# Side-chain swaps in a helical minibinder against FliW

The target is the bacterial flagellar assembly factor FliW: MISFNSSRFGRLEVAKDRVIHFPGGLMGFPDIKRFILMDYKDTSLKWLQAVDDPDIAFIVMPPYEVFPDYSLKIDKSIYNLLALESEDDLVIFVMLRVEGGRVTANLQGPLVLNSINKRGVQIVNEDPRFSCRTPLKSLNAPAAK

The starting minibinder is: GYREEMDAAYEEFAPELTEEQQEELRRVKEDYIREYEESGGTEQEEMDLVTLNVIAFDIIRNQ

The site combines strands and loops of FliW. Binder helix 2 lies along the target stretch from Val98 to Val103. Helix 3 covers a hydrophobic surface that includes target Tyr40, Leu45, Trp47, Ile59 and Leu96, with Arg8 and Lys41 adding positive charge.

All structures and changes in binding here come from computation, not experiment. Each candidate is built from, and compared with, the best design so far, called the reference.

## D31N/M47K/D48A/T51Y

D31N/M47K/D48A/T51Y ranks higher than the start and becomes the reference. Binder Asp31 only grazed FliW, whereas Asn31 hydrogen-bonds to the target's Gly101 backbone and rests against its Arg102. Unlike aspartate, asparagine can donate a side-chain hydrogen bond, which may suit this exposed backbone.

Binder Ala48 trades a hydrogen bond to target Ser138 for packing, Tyr51 meets target Ala144 where threonine met Leu139, and position 47 stays off the interface. Binder Asp58 loses its bonds to target Arg8 in this model. No single swap can be credited.

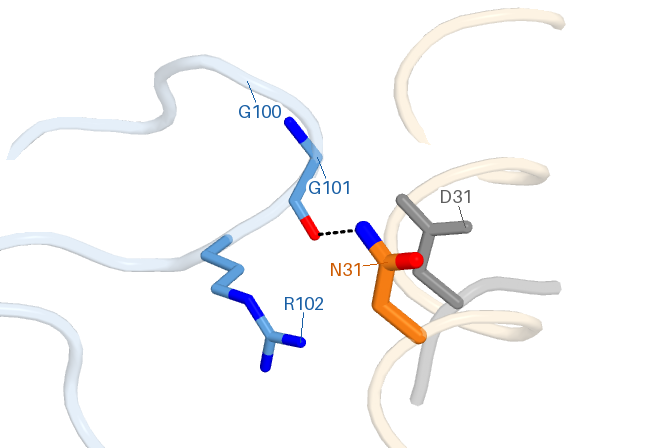
D31N beside target Gly100, Gly101 and Arg102, with the old side chain gray, the new one orange and target residues blue. These views use one predicted model apiece and draw its polar contacts as dashes; only those that persist from model to model count as bonds in the text.

## L52Y/I55L/I59F

With L52Y/I55L/I59F, the candidate ranks far lower and has no reliable pose. In the reference, binder Leu52 sits against target Leu136, Lys137 and Ala141, binder Ile55 against target Tyr40 and Leu45, and binder Ile59 against FliW's own Ile59 and Leu96 through Val98. The replacements are still largely hydrophobic, so size or shape is the likelier problem.

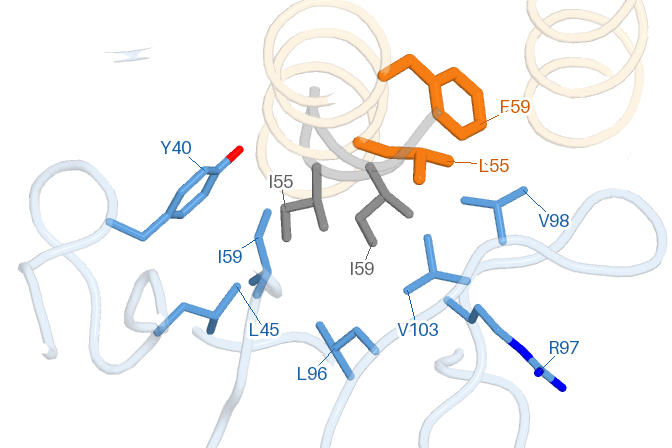
I59F and I55L overlaid on the reference pose, near target Tyr40, Leu45, Ile59 and Leu96.

## Y32I/E35Y/A56M

Y32I/E35Y/A56M ranks far below the reference. Isoleucine cannot make binder Tyr32's hydrogen bonds to the target backbone at Val103 and Leu136, and replacing binder Glu35 removes a salt bridge to target Arg102. Binder Met56 adds bulk near target Val98 and Val103. Any of these could matter, but the candidate cannot be placed with confidence.

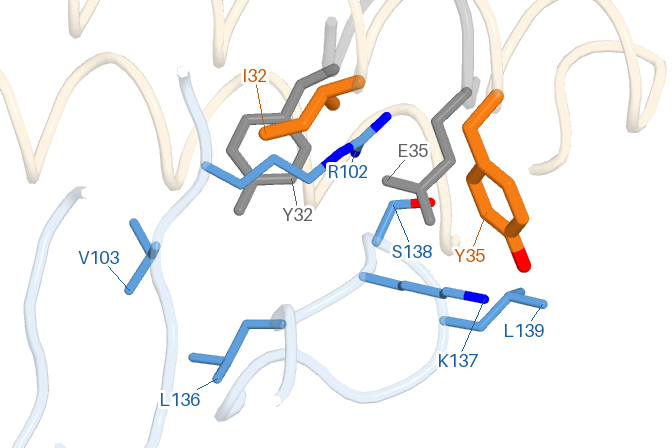
E35Y and Y32I overlaid on the reference pose, near target Arg102, Val103 and Leu136.

## E5A/A9L/R27L

The E5A/A9L/R27L candidate ranks far higher, and all three swaps carry forward into the new reference. Binder Leu27 settles against target Gly101, which arginine only brushed. Glycine leaves its backbone accessible, plausibly offering leucine a surface to cover. Binder Ile55 also gains target Pro142, while binder Glu45 and Gln63 lose contacts with target Leu139 and Val98, respectively.

Binder positions 5 and 9, on helix 1, make no lasting contact with FliW. Their swaps might stabilize the fold, so the gain cannot be assigned to Leu27 alone.

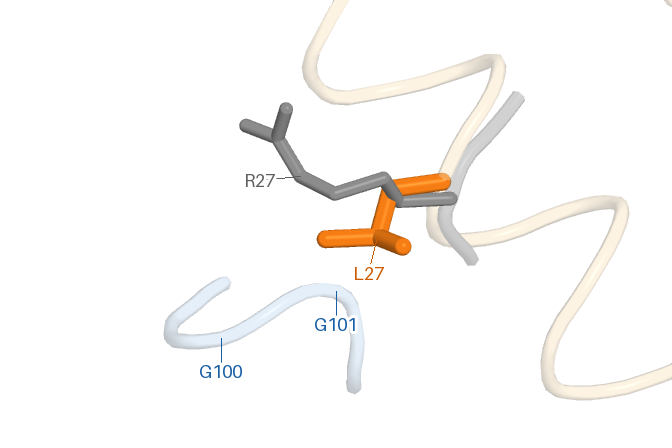
R27L beside target Gly100 and Gly101.

## N31H/A48D/R61E

N31H/A48D/R61E ranks much lower, leaving the pose uncertain. Histidine may not reproduce binder Asn31's bond to target Gly101, and Asp48 puts a charge back beside target Ser138. R61E looks sensible, since binder Arg61 lies near the likewise positive target Arg8, but any benefit fails to rescue this combination.

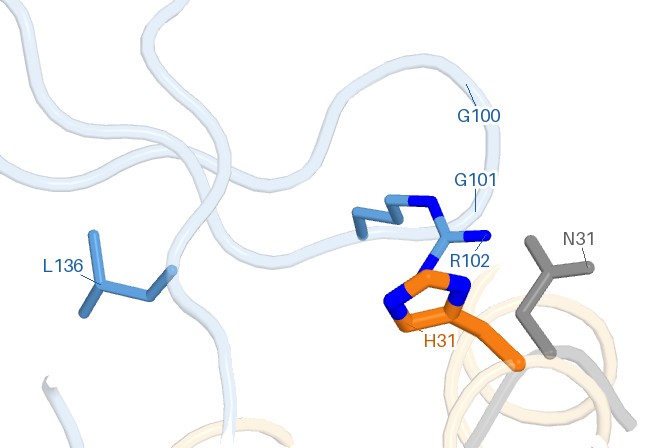
N31H overlaid on the reference pose, near target Gly101 and Arg102.

## E24K/I55T/R61E

Combining E24K/I55T/R61E gives a far lower ranking and no trustworthy pose. Binder Ile55 normally nestles among target Tyr40, Leu45, Val103 and Pro142, where a smaller, polar threonine probably fits poorly. The charge reversals beside target Val98 and Arg8 may also contribute.

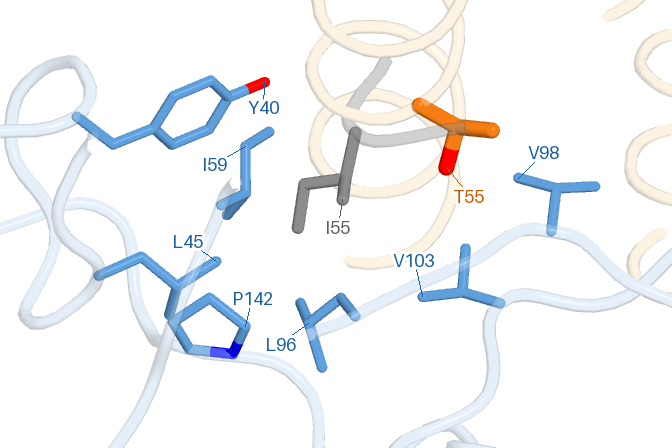
I55T overlaid on the reference pose, among target Tyr40, Leu45, Val103 and Pro142.

## E24D/L49E/I60V/N62S

E24D/L49E/I60V/N62S comes out far lower. It shortens binder Glu24 and Ile60, both touching target Val98, and binder Asn62, which lies against target Trp47 and bonds to the target's Ala57 backbone. L49E adds charge beside target Ser138. Lost reach is a reasonable guess, though there is no dependable pose to check it against.

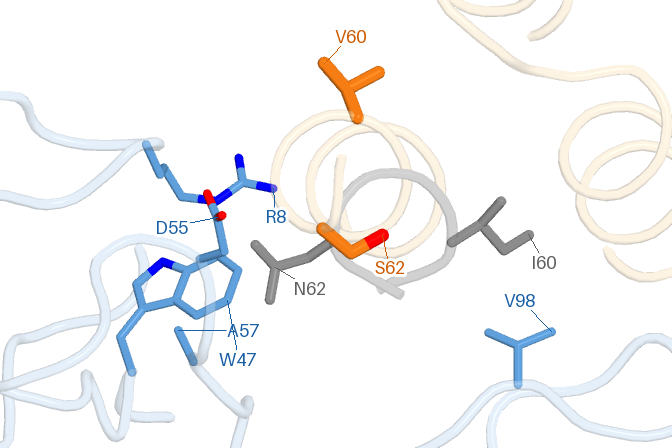
N62S and I60V overlaid on the reference pose, near target Trp47, Ala57 and Val98.

## E24T/I55T/N62V

For E24T/I55T/N62V, the ranking is far lower and the placement unresolved. Valine lacks the amide that binder Asn62 offers to target Ala57, and binder Thr55 again brings a hydroxyl to a hydrophobic patch. Binder Thr24 may also fall short of target Val98.

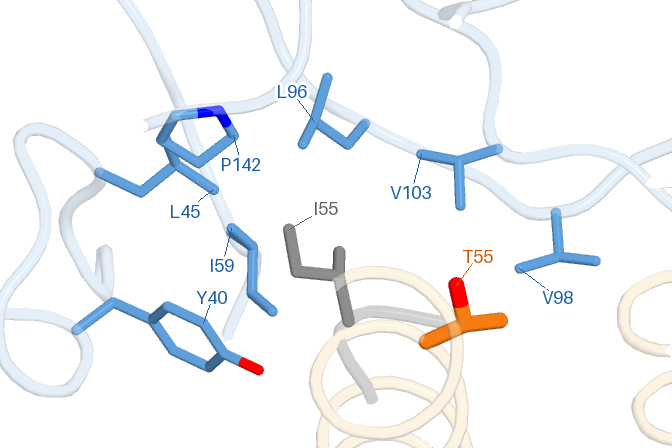
I55T superimposed on the reference pose, with target Tyr40, Leu45 and Val103.

## A48S/I55V/D58L/N62S

A48S/I55V/D58L/N62S ranks far lower, and the binder shifts. In the current reference, binder Asp58 forms salt bridges with target Arg8 and Lys41 and a hydrogen bond with target Tyr40. Leu58 instead lies on target Ile59 and Leu96 through Val98, the patch binder Ile59 had covered. Binder Val55 makes only glancing contact, and neither serine engages FliW steadily. Losing the charged anchor may be what lets the helix move.

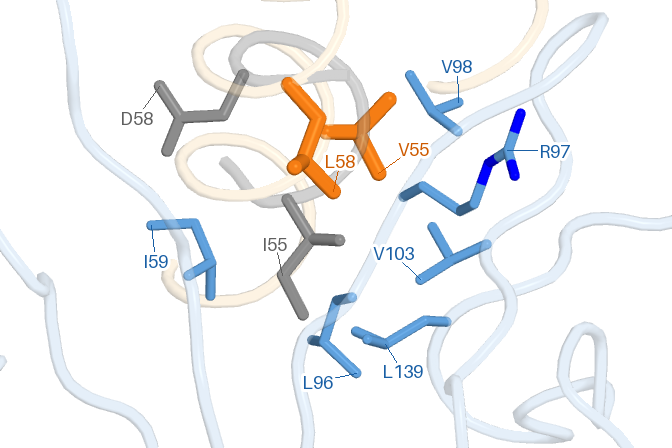
D58L and I55V near target Ile59, Leu96, Val98 and Val103, with the old binder overlaid on the new pose.

## E24L/I55Y/N62Y

The swaps E24L/I55Y/N62Y send the ranking far lower, with no convincing pose. Tyrosine may be too bulky for binder Ile55's place by target Tyr40 and Leu45, and is unlikely to reproduce binder Asn62's bond to target Ala57. The effect of leucine beside target Val98 cannot be separated out.

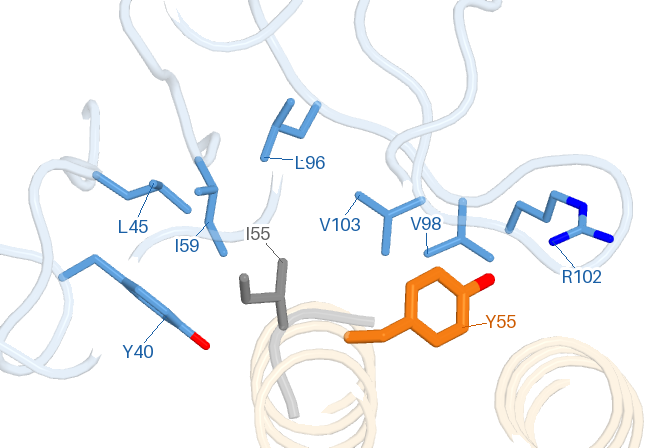
I55Y overlaid on the reference pose, among target Tyr40, Leu45, Leu96 and Val103.

## L49S/I59V/N62K

L49S/I59V/N62K lands far lower, in a shifted pose. Binder Val59 keeps most of isoleucine's partners but misses target Leu96, and binder Ser49 lets go of target Ser138. Position 62 leaves target Trp47 and Ala57, with the lysine bonding to target Ser7 and touching Arg8. Binder Glu35 and Tyr51 lose contacts too, suggesting that the new bond does not repay the wider disruption.

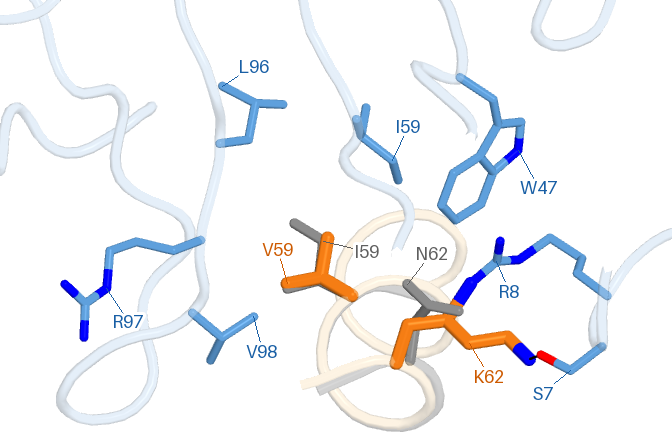
I59V and N62K with target Ser7, Arg8, Trp47, Leu96 and Val98.

## L27F/E45R/A48R/I60V

With L27F/E45R/A48R/I60V, the design ranks much lower and cannot be positioned reliably. Two long, positive arginines arrive near target Ser138, where they might crowd the interface. Meanwhile, a rigid ring replaces the leucine on target Gly101, and binder position 60 offers less surface to target Val98.

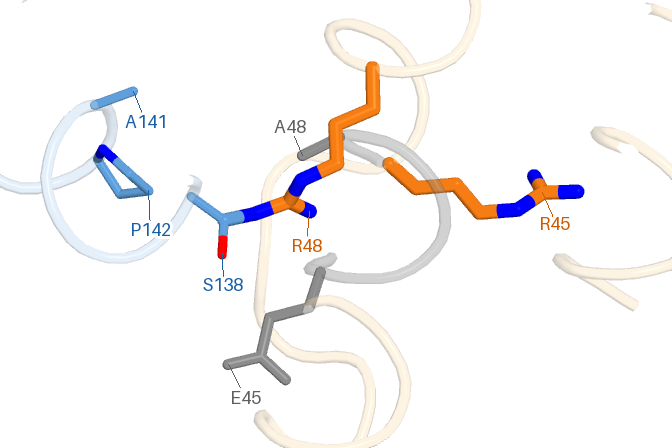
A48R and E45R near target Ser138, Ala141 and Pro142.

## E24G/N31D/Y32A/V54I

E24G/N31D/Y32A/V54I ranks far lower. Binder Asp31 gains a salt bridge to target Arg102, but the hydrogen bonds from binder Asn31 and Tyr32 to FliW's backbone disappear. Binder Gly24 no longer reaches target Val98, and binder Ile54 only skims target Tyr40 and Lys41. The added charge pair apparently cannot offset these losses, and glycine may also loosen the helix.

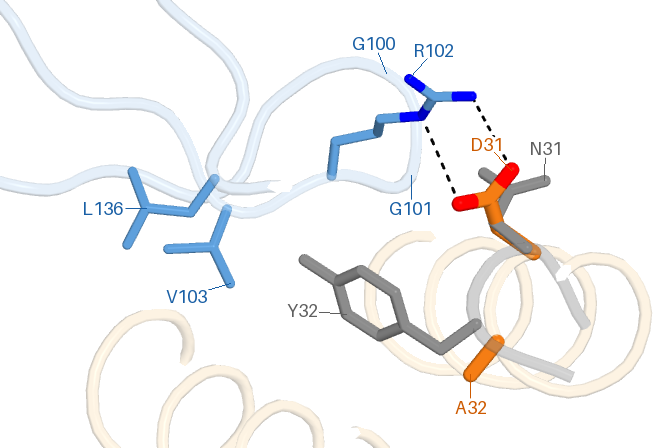
N31D and Y32A beside target Gly101, Arg102 and Val103.

## Y2F/N31E/Y51Q/I55L

A far lower ranking follows the set of swaps named above, and no clear pose emerges. N31E removes the donor facing target Gly101, Y51Q removes the ring touching target Thr43 and Ala144, and I55L changes the branching beside target Tyr40. These seem likelier causes than Y2F, since binder Tyr2 has no stable target contact.

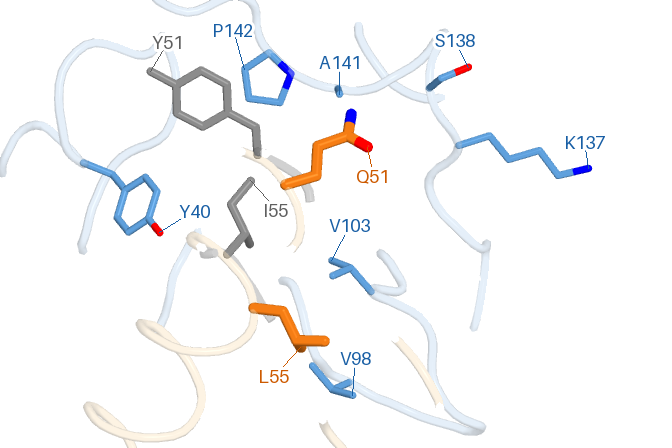
Y51Q and I55L overlaid on the reference pose, near target Tyr40, Val103 and Pro142.

## L27R/V28I/Y51Q/I55L

L27R/V28I/Y51Q/I55L ranks far lower, and the pose moves. Binder Ile28 adds target Val98, while binder Leu55 loses target Pro142 but picks up target Ile59, Leu96 and Leu139. Binder Arg27 hardly meets target Gly101, Gln51 exchanges target Thr43 and Ala144 for Leu139, and binder Glu35 loses target Lys137 and Ser138. Extra hydrophobic neighbors evidently do not guarantee a better predicted fit.

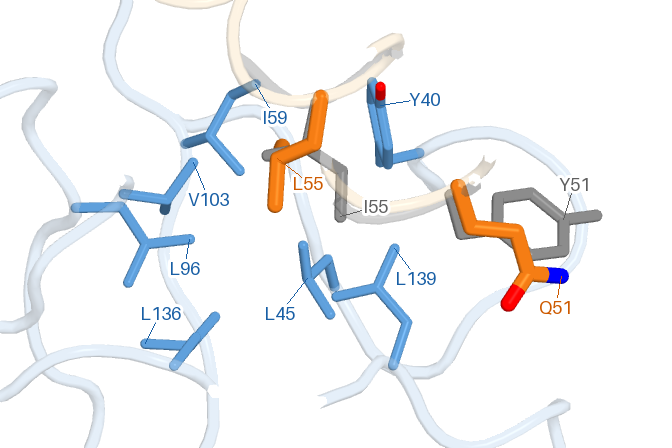
I55L and Y51Q among target Tyr40, Leu45, Leu96 and Leu139.

## V28N/I55M/I60L

The V28N/I55M/I60L candidate ranks much lower, without a credible pose. Its swaps replace beta-branched binder residues that touch target Gly101, the Tyr40 patch and Val98, respectively. Polar asparagine, flexible methionine and differently branched leucine may match those surfaces less closely.

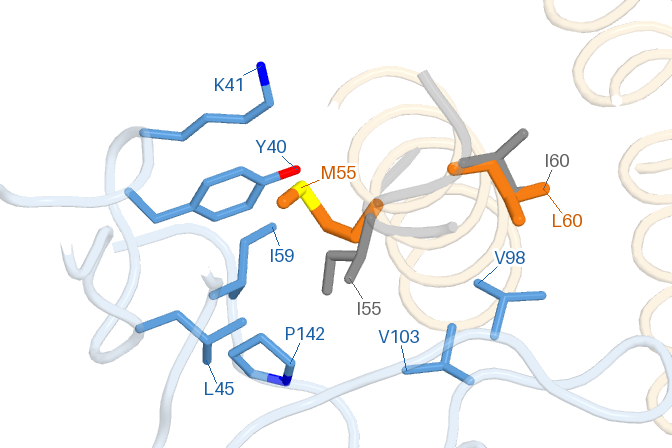
I55M and I60L overlaid on the reference pose, near target Tyr40, Leu45 and Val98.

## L27R/Y51S/I55V/R61L

L27R/Y51S/I55V/R61L ranks far lower, and its placement is uncertain. It removes the like charge near target Arg8, but also gives up the leucine on target Gly101 and shrinks binder Tyr51 and Ile55. Lost packing plausibly outweighs any electrostatic relief.

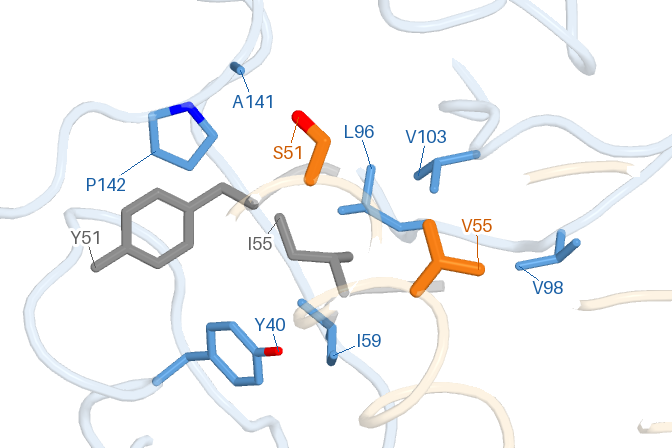
Y51S and I55V overlaid on the reference pose, near target Tyr40, Val103 and Pro142.

## What FliW wants from a binder

The best design carries E5A/A9L/R27L/D31N/M47K/D48A/T51Y, ranks far higher than the start and has a confidently predicted interface.

Its sequence is: GYREAMDALYEEFAPELTEEQQEELRLVKENYIREYEESGGTEQEEKALVYLNVIAFDIIRNQ

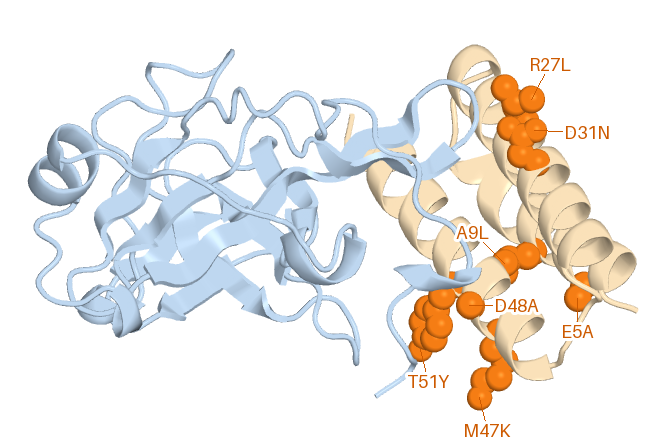
The final complex, with FliW pale blue, the binder pale orange and side chains that differ from the start as orange spheres.

On binder helix 3, the predictions favor a closely fitted aliphatic center: Ile55 on the target's Tyr40 and Leu45 patch, Ile59 and Ile60 around target Val98, and Leu52 by target Leu136. Polar anchors accompany it, with binder Asp58 pairing with target Arg8 and Lys41 and binder Asn62 bonding to the target's Ala57 backbone. The binder's small Ala48 and aromatic Tyr51 appear to suit FliW's C-terminal stretch.

On binder helix 2, they favor nonpolar Leu27 and Val28 against target Gly101, along with side chains that hydrogen-bond to FliW's backbone. Binder Asn31, Tyr32 and Glu35 reach target Gly101, Val103 and Ser138, respectively.

The predictions disfavor combinations that resize or polarize the aliphatic center, remove the acidic anchor or sacrifice backbone hydrogen bonds. Every candidate that replaces binder Ile55 or Asn62 ranks far lower, even with leucine or valine at 55. Because the swaps always come in groups, this supports keeping the arrangement together without proving any one residue indispensable.